The target is a DUF4160 domain-containing protein from Pseudomonadota. The site considered here spans several strands, their neighbouring loops, the N-terminus and part of the C-terminal helix.

Target sequence: MPTVLRKYGLRFHFYGFDMGEPRHIHVAGHGGTAKIWLEPIELVEAKGFNAGDLKRIMEVVTDHHGQFVEAWDEFSKSVS

Starting antibody Fv: VH: QITLKESGPTLVKPTQTLTLTCTVSGFSLTDYQVHWIRQPPGKALEWLGVILHNGKTEYNAAFMSRLTITKDNSKNQVVLTMNNMDPVDTATYYCARIEVEISSFAYWGQGTLVTVSS VL: DIQMTQSPSSLSASVGDRVTITCKASQDIQDEFAWYQQKPGKAPKLLIYDATSRYTGVPDRFSGSGYGTDFTFTISSLQPEDIATYFCQQNYRVPLTFGQGTKLEIK

A model of the two together, with the target as the first chain:
């Protein structure tokens, strides 16, 4: 479960078993979890986050979009 | 308080199917994933598989042909089914939960020893 | 699969000694790595996560270091209650894999 970024008490990461899906990022922190598509950027699901947390999460995903896509693609190349 | 507890038979004959139940408390199976891990006596732990909050499963390729993990969210139960048991499958079986923020197994059941013998 | 190889397999030390255990991953796993303690007949107990961070309630005599493939676990001053098997784990890729363990005994 590689971590791509830690920011604002949040962990942005992948699951290895998800690499057959469209590009996305998982978020955990503040007692909550979320899944966000990267292309287009869209919240898939979230639990335990308030509206302020979700706004902050979507801002981080937008600001780090290139980083997350690059990390996804690099990690995907090594999964069989 | 977060707890997990394994239950089921402790003795299984070769070729029989093992069914173990993990009963959880202090968290919802709709929010968290549960893993199955086993430990043969005196040997390393072996990760068997995981069932996610949404019911999606992932299995260790070494076991996937005979391994099924299911759950009942309303009963707080995760069920391991392993077909065609063999004496080499003798092990203590654990269910465990990752603390997702730290990506590590912070919560374990006490384990149940399953002996496969004629 | 990523193999986790621990050294040594067993270790005998005196109370107050500094104890060091190593773990090597067969490929780069960054810091997606943990250390566990297991006492006989008990479930594993998480000690160190992300290679270097102590889990809640873990005494500060326990520490971890490393990144990539080479990882070290240290007990700065061995206590009688530290008799256990210690093992490493990678959580970088499935299947999640564990070291074979290091049995620690008191002289």
């Amino acid at each position: 479960m590689p971590t791509v970024l830690r920011k604002y008490g949040l962990r942005f990461h992948f699951y290895g078993f998800d690499m057959g899906e469209p590009r996305h990022i998982h978020v955990a922190g503040h007692g909550g979890t979320a899944k966000i598509w990267l292309e287009p950027i869209e919240l898939v699901e979230a639990k335990g986050f308030n509206a302020g947390d979700l706004k902050r999460i979507m801002e981080v995903v937008t600001d780090h979009h290139g980083q997350f896509v690059e990390a996804w693609d690099e990690f995907s190349k090594s999964v069989s | 308080q977060i707890t997990l507890k394994e239950s089921g038979p402790t003795l299984v004959k070769p070729t029989q199917t093992l069914t173990l139940t993990c009963t959880v408390s202090g968290f919802s199976l709709t929010d968290y994933q549960v893993h199955w891990i086993r430990q043969p006596p005196g040997k390393a732990l072996e990760w068997l598989g995981v069932i996610l909050h949404n019911g999606k499963t992932e299995y260790n390729a070494a076991f996937m042909s005979r391994l099924t993990i299911t759950k009942d969210n309303s009963k707080n139960q995760v069920v391991l089914t392993m077909n065609n048991m063999d004496p080499v499958d003798t092990a203590t079986y654990y269910c465990a939960r990752i603390e997702v923020e730290i990506s590590s197994f912070a919560y374990w059941g006490q384990g149940t020893l399953v002996t496969v013998s004629s | 699969d990523i193999q986790m190889t621990q050294s040594p397999s067993s270790l005998s030390a005196s109370v107050g000694d500094r104890v060091t255990i190593t773990c090597k991953a067969s490929q780069d796993i960054q810091d997606e790595f943990a250390w566990y303690q297991q006492k006989p007949g008990k479930a594993p107990k998480l000690l160190i996560y992300d290679a270097t961070s102590r889990y809640t309630g873990v005494p500060d005599r326990f520490s971890g270091s490393g990144y990539g493939t080479d990882f070290t676990f240290t007990i700065s001053s061995l206590q009688p209650e530290d008799i256990a098997t210690y093992f490493c784990q990678q959580n970088y890729r499935v299947p999640l894999t564990f070291g074979q363990g290091t049995k620690l005994e008191i002289k």

Binder residues carry H: or L: for the heavy or light chain, and target residues have no prefix. Numbering is sequential along each chain. All structures and binding outcomes here are computed, not measured. Each variant is compared with the incumbent, the best design so far, and its mutations are carried forward only if it does better.

## Round 1

H:S103R puts a long, positive side chain into CDR-H3. The starting design has no reliable pose, so the serine's contacts are unknown. In silico, the variant roughly matches the incumbent, and its placement is also uncertain.

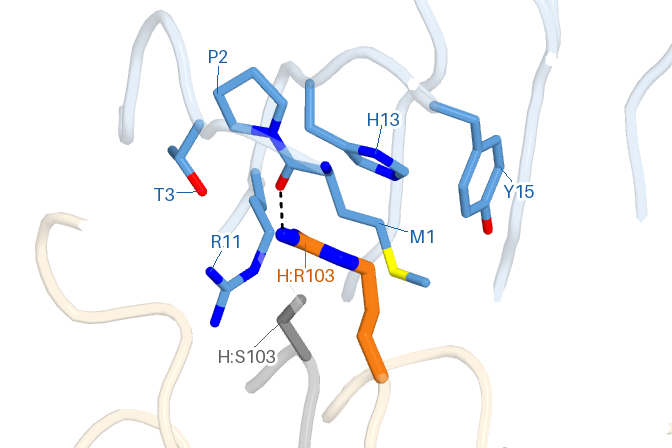
H:S103R is shown with Met1, Arg11 and His13, with the old side chain gray, the new one orange and target residues blue. Each close-up shows one of several predicted models, with close polar atoms joined by dashes; the text counts only contacts that most of the models share.

## Round 2

L:D50G removes a CDR-L2 carboxylate whose partners cannot be assigned. The variant underperforms in silico. Neither design docks convincingly, so contacts cannot explain the loss.

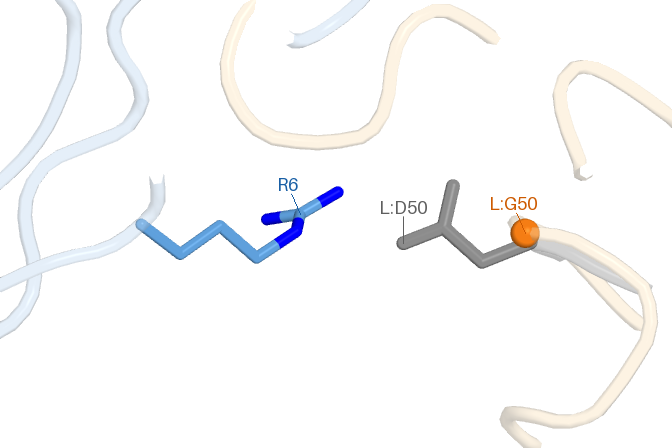
L:D50G is shown with Arg6.

## Round 3

H:D31Y/E101Y/S103E replaces two acids with tyrosines and adds an acid in CDR-H3, all at positions without known contacts. The combination underperforms in silico. Its pose remains unsettled, and the three effects cannot be separated.

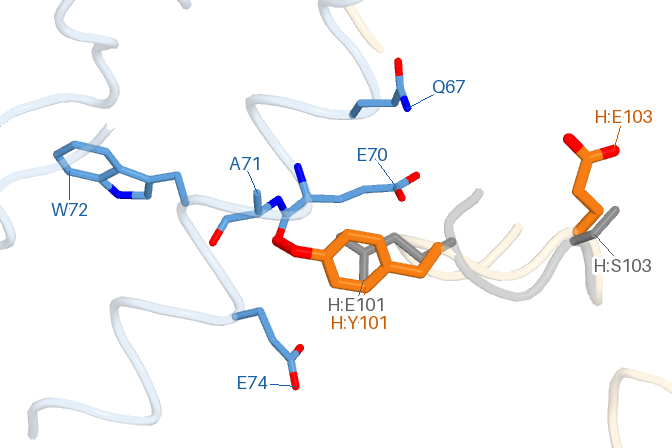
H:E101Y/S103E is shown with Glu70, Trp72 and Glu74, with the old binder laid onto the new pose.

## Round 4

H:V100I adds one carbon to a CDR-H3 valine with no established partner. This design underperforms in silico, with no dependable structure to show why.

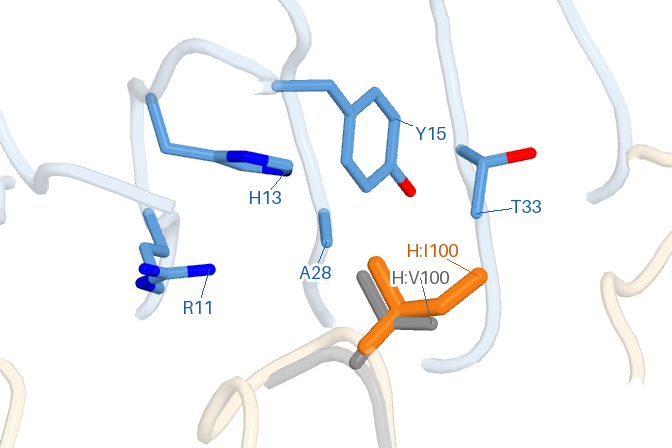
H:V100I is shown with His13, Tyr15 and Thr33.

## Round 5

H:S103L exchanges the small, polar CDR-H3 serine, its contacts still unknown, for leucine. The variant outperforms the starting design in silico by a wide margin and becomes the incumbent.

A defined pose emerges, with H:Leu103 resting against Met1, Arg11 and His13. Leucine probably fills a space bounded by the methionine, the arginine's aliphatic stem and the histidine ring. Serine would leave that space open, while the arginine of round 1 would bring a like charge near Arg11.

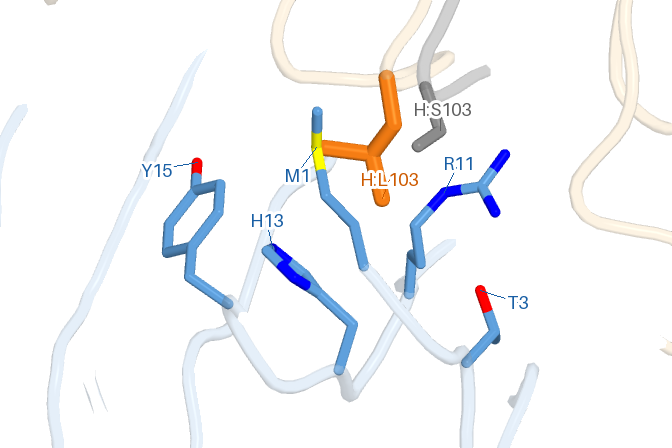
H:S103L is shown with Met1, Arg11 and His13.

## Round 6

L:E32L replaces a CDR-L1 glutamate that lies against Met1 and Pro2 and hydrogen-bonds to the backbone and side chain of Thr3. The variant underperforms severely in silico, and the pose becomes uncertain. A leucine side chain cannot accept those hydrogen bonds, which likely help position the target's N-terminus.

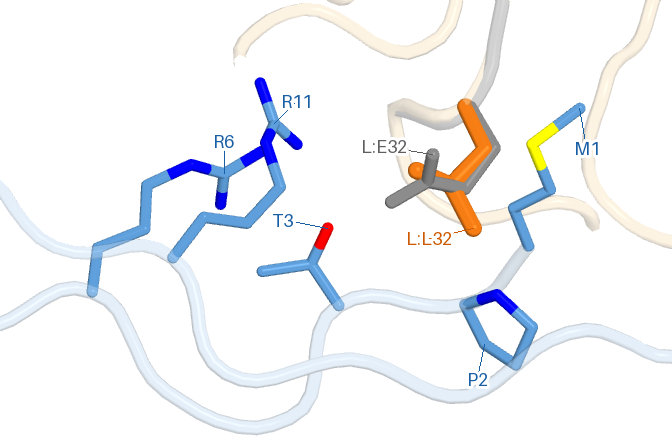
L:E32L is laid onto the incumbent's pose beside Met1, Pro2 and Thr3.

## Round 7

H:E58R accompanies L:Q30S/V94I. In the incumbent, H:Glu58 of CDR-H2 contacts Phe17, L:Gln30 of CDR-L1 grazes Thr3, and L:Val94 of CDR-L3 brushes Gly16 and Phe17. The result is about level with the incumbent in silico.

H:Arg58 touches Phe17 and hydrogen-bonds to its backbone, L:Ile94 meets Phe17, and L:Arg93 reaches Val79, while L:Ser30 makes no lasting contact. Extra contacts need not improve predicted binding.

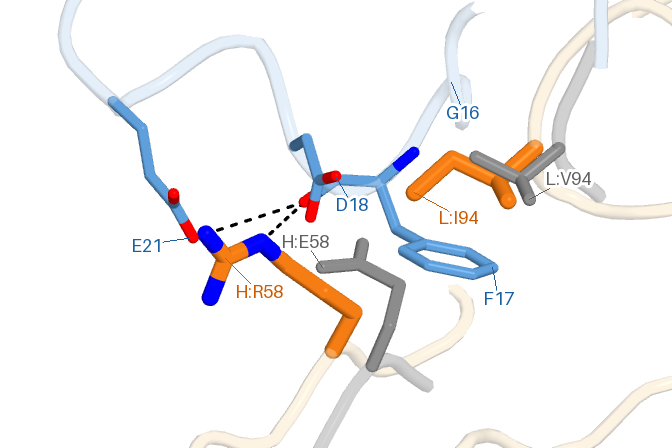
H:E58R and L:V94I are shown with Gly16 and Phe17.

## Round 8

H:E58S shortens and neutralizes the glutamate beside Phe17. It outperforms the incumbent in silico and is carried forward.

Serine still touches Phe17, and L:Val94 now settles against that residue too. A small, uncharged neighbour may let the binder close around the aromatic ring without burying a charge. That would also fit the lack of gain from the arginine-containing variant in round 7.

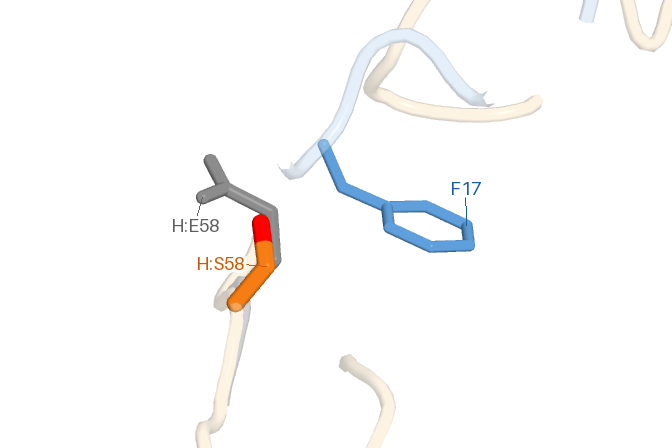
H:E58S is shown with Phe17.

## Round 9

L:E32F places an aromatic ring where glutamate contacts Met1 and Pro2 and hydrogen-bonds to Thr3. In silico, the variant greatly underperforms and has no trustworthy pose. Two differently shaped hydrophobic residues now give the same result, suggesting that the glutamate's polar interactions are what matter.

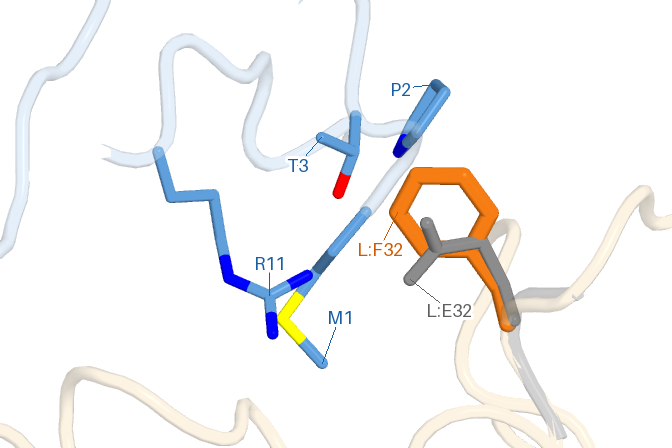
L:E32F is laid onto the incumbent's pose beside Met1, Thr3 and Arg11.

## Round 10

H:V100L is combined with L:R93A/V94Y. The heavy-chain valine touches Thr33 and the light-chain valine Phe17, while L:Arg93 lies along the helix, hydrogen-bonding to Ser78 and the Phe75 backbone. Together the mutations underperform in silico.

Leucine and tyrosine keep their predecessors' partners, but alanine only skims Met1 and Val79. Either the lost helix contacts or the added bulk could be responsible.

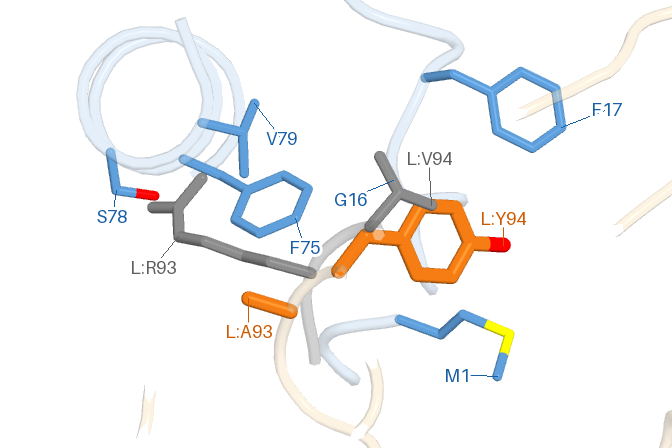
L:R93A/V94Y is shown with Phe17, Phe75 and Ser78.

## Round 11

H:Q33S/K56D/L103I alters all three heavy-chain CDRs. H:Gln33 touches Phe17, H:Lys56 forms a salt bridge with Glu21, and H:Leu103 sits against Met1, Arg11 and His13. The variant underperforms badly in silico.

No reliable pose remains. Aspartate may repel Glu21, and β-branched isoleucine may fit poorly in the leucine's place, but no mutation is tested alone.

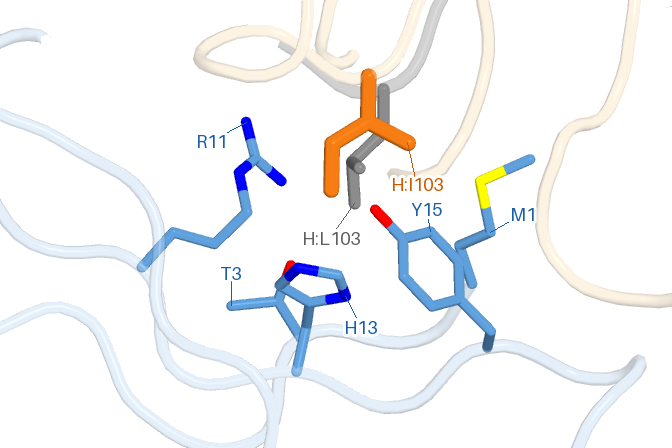
H:L103I is shown with Met1, Arg11 and His13.

## Round 12

L:R93N changes only the arginine that contacts and hydrogen-bonds to Phe75 and Ser78. The two designs perform about equally in silico.

Asparagine still touches Phe75 but makes neither hydrogen bond. Elsewhere, H:Ile98 loses Met1 and L:Val94 loses Phe17. The arginine's hydrogen bonds appear dispensable, so their loss alone is unlikely to explain round 10.

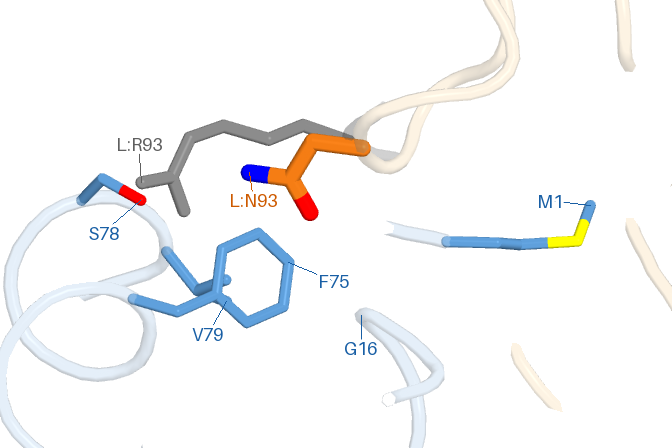
L:R93N is shown with Phe75, Ser78 and Val79.

## Round 13

H:D31E/Q33D/V100P changes an aspartate paired with Lys47, a glutamine touching Phe17 and a valine touching Thr33. This combination outperforms the incumbent in silico and replaces it.

H:Glu31 keeps the salt bridge, H:Pro100 stays against Thr33, and H:Asp33 hydrogen-bonds to Tyr15. In addition, H:Tyr32 gains a hydrogen bond to Lys47, while H:His35 and framework residue H:Trp47 reach Phe17. The shorter aspartate may make room around Phe17, and proline may stiffen CDR-H3, but the credit belongs to the set.

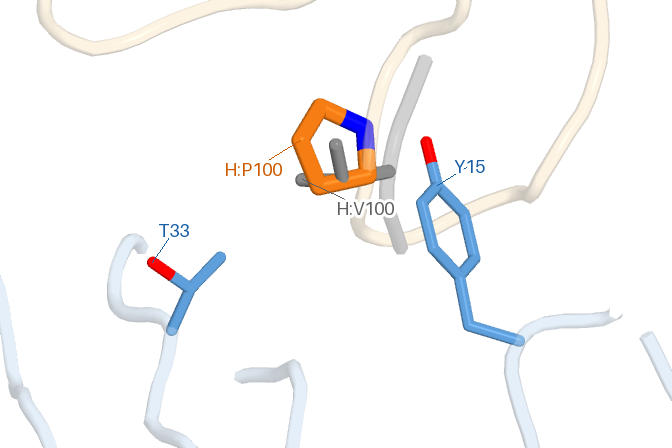
H:V100P is shown with Tyr15 and Thr33.

## Round 14

H:H35K substitutes lysine for the CDR-H1 histidine that contacts Phe17. It underperforms sharply in silico.

Lysine makes only glancing contact with Met1. L:Leu96 loses Phe17, L:Val94 loses Gly16, and L:Arg93 loses its bond to the Phe75 backbone. A flexible, charged side chain probably disturbs the largely nonpolar pocket that the two chains form around Phe17.

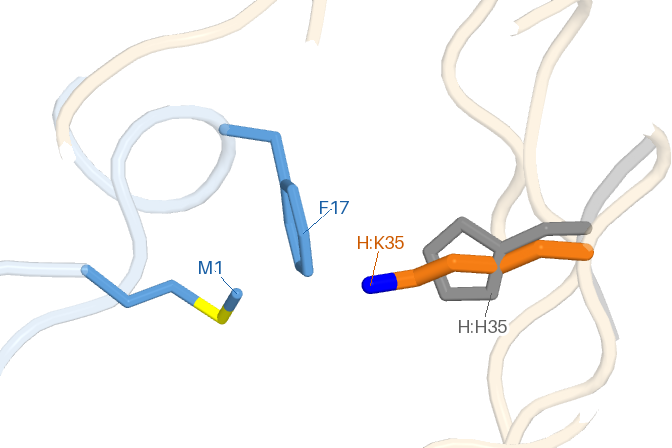
H:H35K is shown with Met1 and Phe17.

## Round 15

H:V50M lengthens a CDR-H2 side chain that also contacts Phe17. In silico, the variant underperforms by a large margin.

Methionine still touches Phe17, but H:His35 and H:Trp47 no longer do, and H:Asp33 loses its bond to Tyr15. L:Arg93 gains a hydrogen bond to the Ser78 backbone. The longer side chain likely keeps Phe17 from seating fully, so size seems to matter here as well as hydrophobicity.

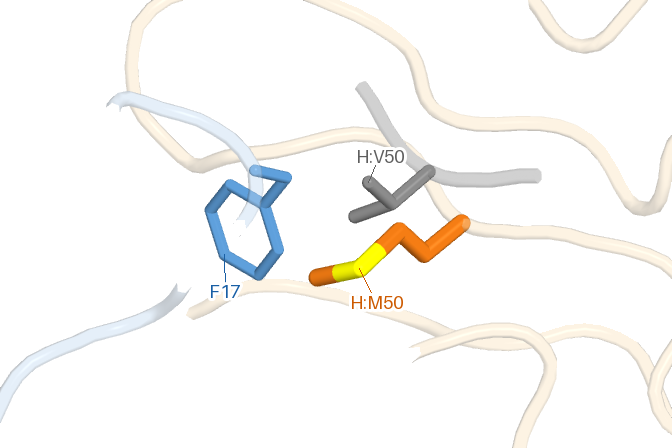
H:V50M is shown with Phe17.

## Round 16

H:I98T/E101K is paired with L:D50G. In CDR-H3, H:Ile98 touches Met1, while H:Glu101 contacts Gly29, hydrogen-bonds to the Gly31 backbone and uses its own backbone to bond with Arg11. L:Asp50 forms salt bridges with Arg6 and Arg11. The variant greatly underperforms in silico.

Threonine and glycine make no stable contacts, and lysine merely rests against Gly31. L:Gln30 gains a bond to the Thr3 backbone, but heavy-chain contacts with Lys47 and Thr33 are lost. Removing two acids and adding a lysine near the target's arginines plausibly spoils charge complementarity, though reduced packing may also contribute.

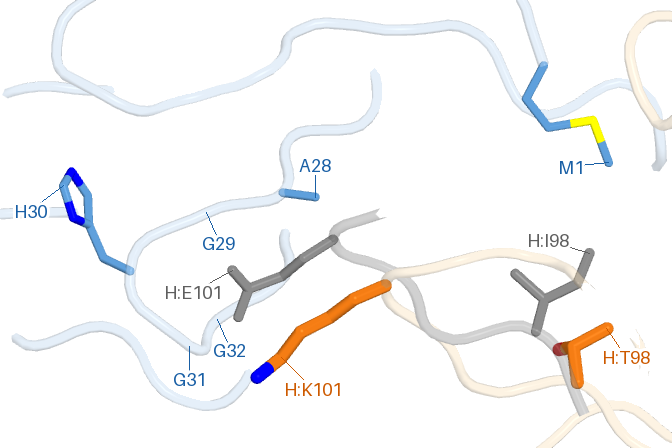
H:I98T/E101K is shown with Met1, Gly29 and Gly31.

## Round 17

H:E101D joins L:N91K/V94L. The glutamate engages Arg11, Gly29 and Gly31. In CDR-L3, L:Asn91 lies against Met1 and shares a backbone hydrogen bond with it, and L:Val94 contacts Gly16 and Phe17. This set underperforms in silico.

Aspartate keeps Arg11 but bonds to the backbone of Gly29 instead of Gly31, and leucine retains the valine's partners. Lysine preserves the backbone bond to Met1 but brings positive charge close to Arg11. L:Leu96 loses Phe17, and L:Arg93 its bond to Phe75. Repulsion is a plausible cause, although it is not isolated.

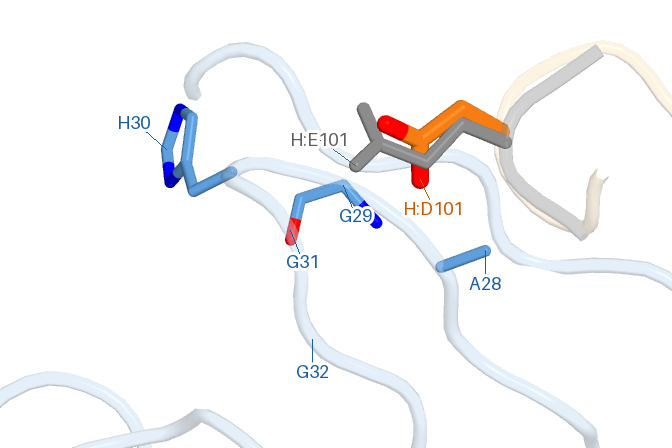
H:E101D is shown with Gly29, His30 and Gly31.

## Round 18

H:I98M replaces the isoleucine against Met1 with an unbranched side chain. The variant is on a par with the incumbent in silico and is not retained. Methionine reaches Tyr15 and Phe17 as well as Met1, but H:Tyr32 loses its bond to Lys47, so the changes may offset each other.

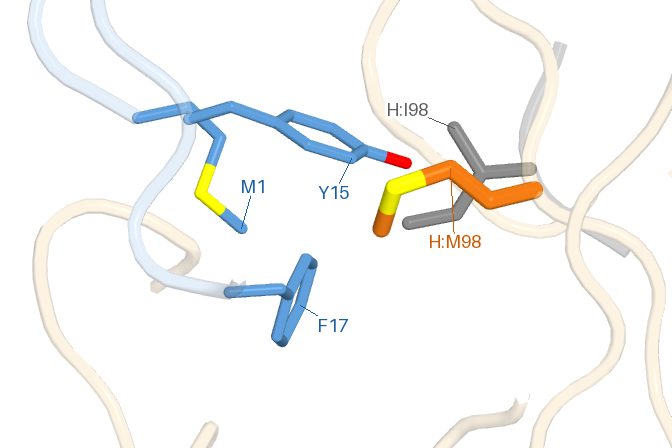
H:I98M is shown with Met1, Tyr15 and Phe17.

## What the target wants

The best design is that of round 13, carrying H:D31E/Q33D/E58S/V100P/S103L and an unchanged light chain. It far outperforms the starting design in silico, and its interface is predicted with confidence.

Final sequence: VH: QITLKESGPTLVKPTQTLTLTCTVSGFSLTEYDVHWIRQPPGKALEWLGVILHNGKTSYNAAFMSRLTITKDNSKNQVVLTMNNMDPVDTATYYCARIEPEILSFAYWGQGTLVTVSS VL: DIQMTQSPSSLSASVGDRVTITCKASQDIQDEFAWYQQKPGKAPKLLIYDATSRYTGVPDRFSGSGYGTDFTFTISSLQPEDIATYFCQQNYRVPLTFGQGTKLEIK

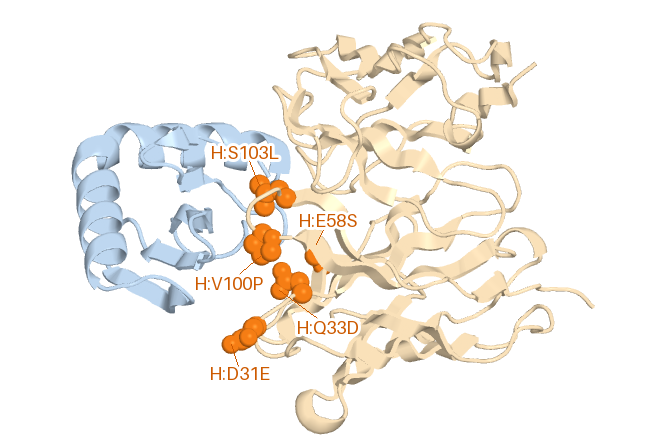
The final complex is shown with the target pale blue, the binder pale orange and side chains that differ from the start as orange spheres.

The predictions favor two centres of close packing. One surrounds Met1, where leucine at H:103 gives the largest gain, H:Ile98 lies alongside, and L:Asn91 and L:Tyr92 supply backbone hydrogen bonds. The other encloses Phe17 with H:His35, H:Trp47, H:Val50, H:Leu52, L:Val94 and L:Leu96. This pocket favors a compact hydrophobic residue at H:50 and a small, neutral one at H:58.

Around these centres, the favored chemistry is mostly acidic. L:Glu32 engages Thr3 and Arg11, L:Asp31 and L:Asp50 meet the target's arginines, H:Glu31 pairs with Lys47, H:Asp33 bonds to Tyr15, and H:Glu101 reaches the Gly31 loop. H:Lys56 supplies the opposite charge for Glu21.

The predictions tolerate asparagine at L:93 and methionine at H:98. They disfavor hydrophobic replacements for L:Glu32, lysine at H:35, extra length at H:50 and removal of L:Asp50. Combined mutations also argue, less directly, against positive charge near Arg11 and negative charge facing Glu21.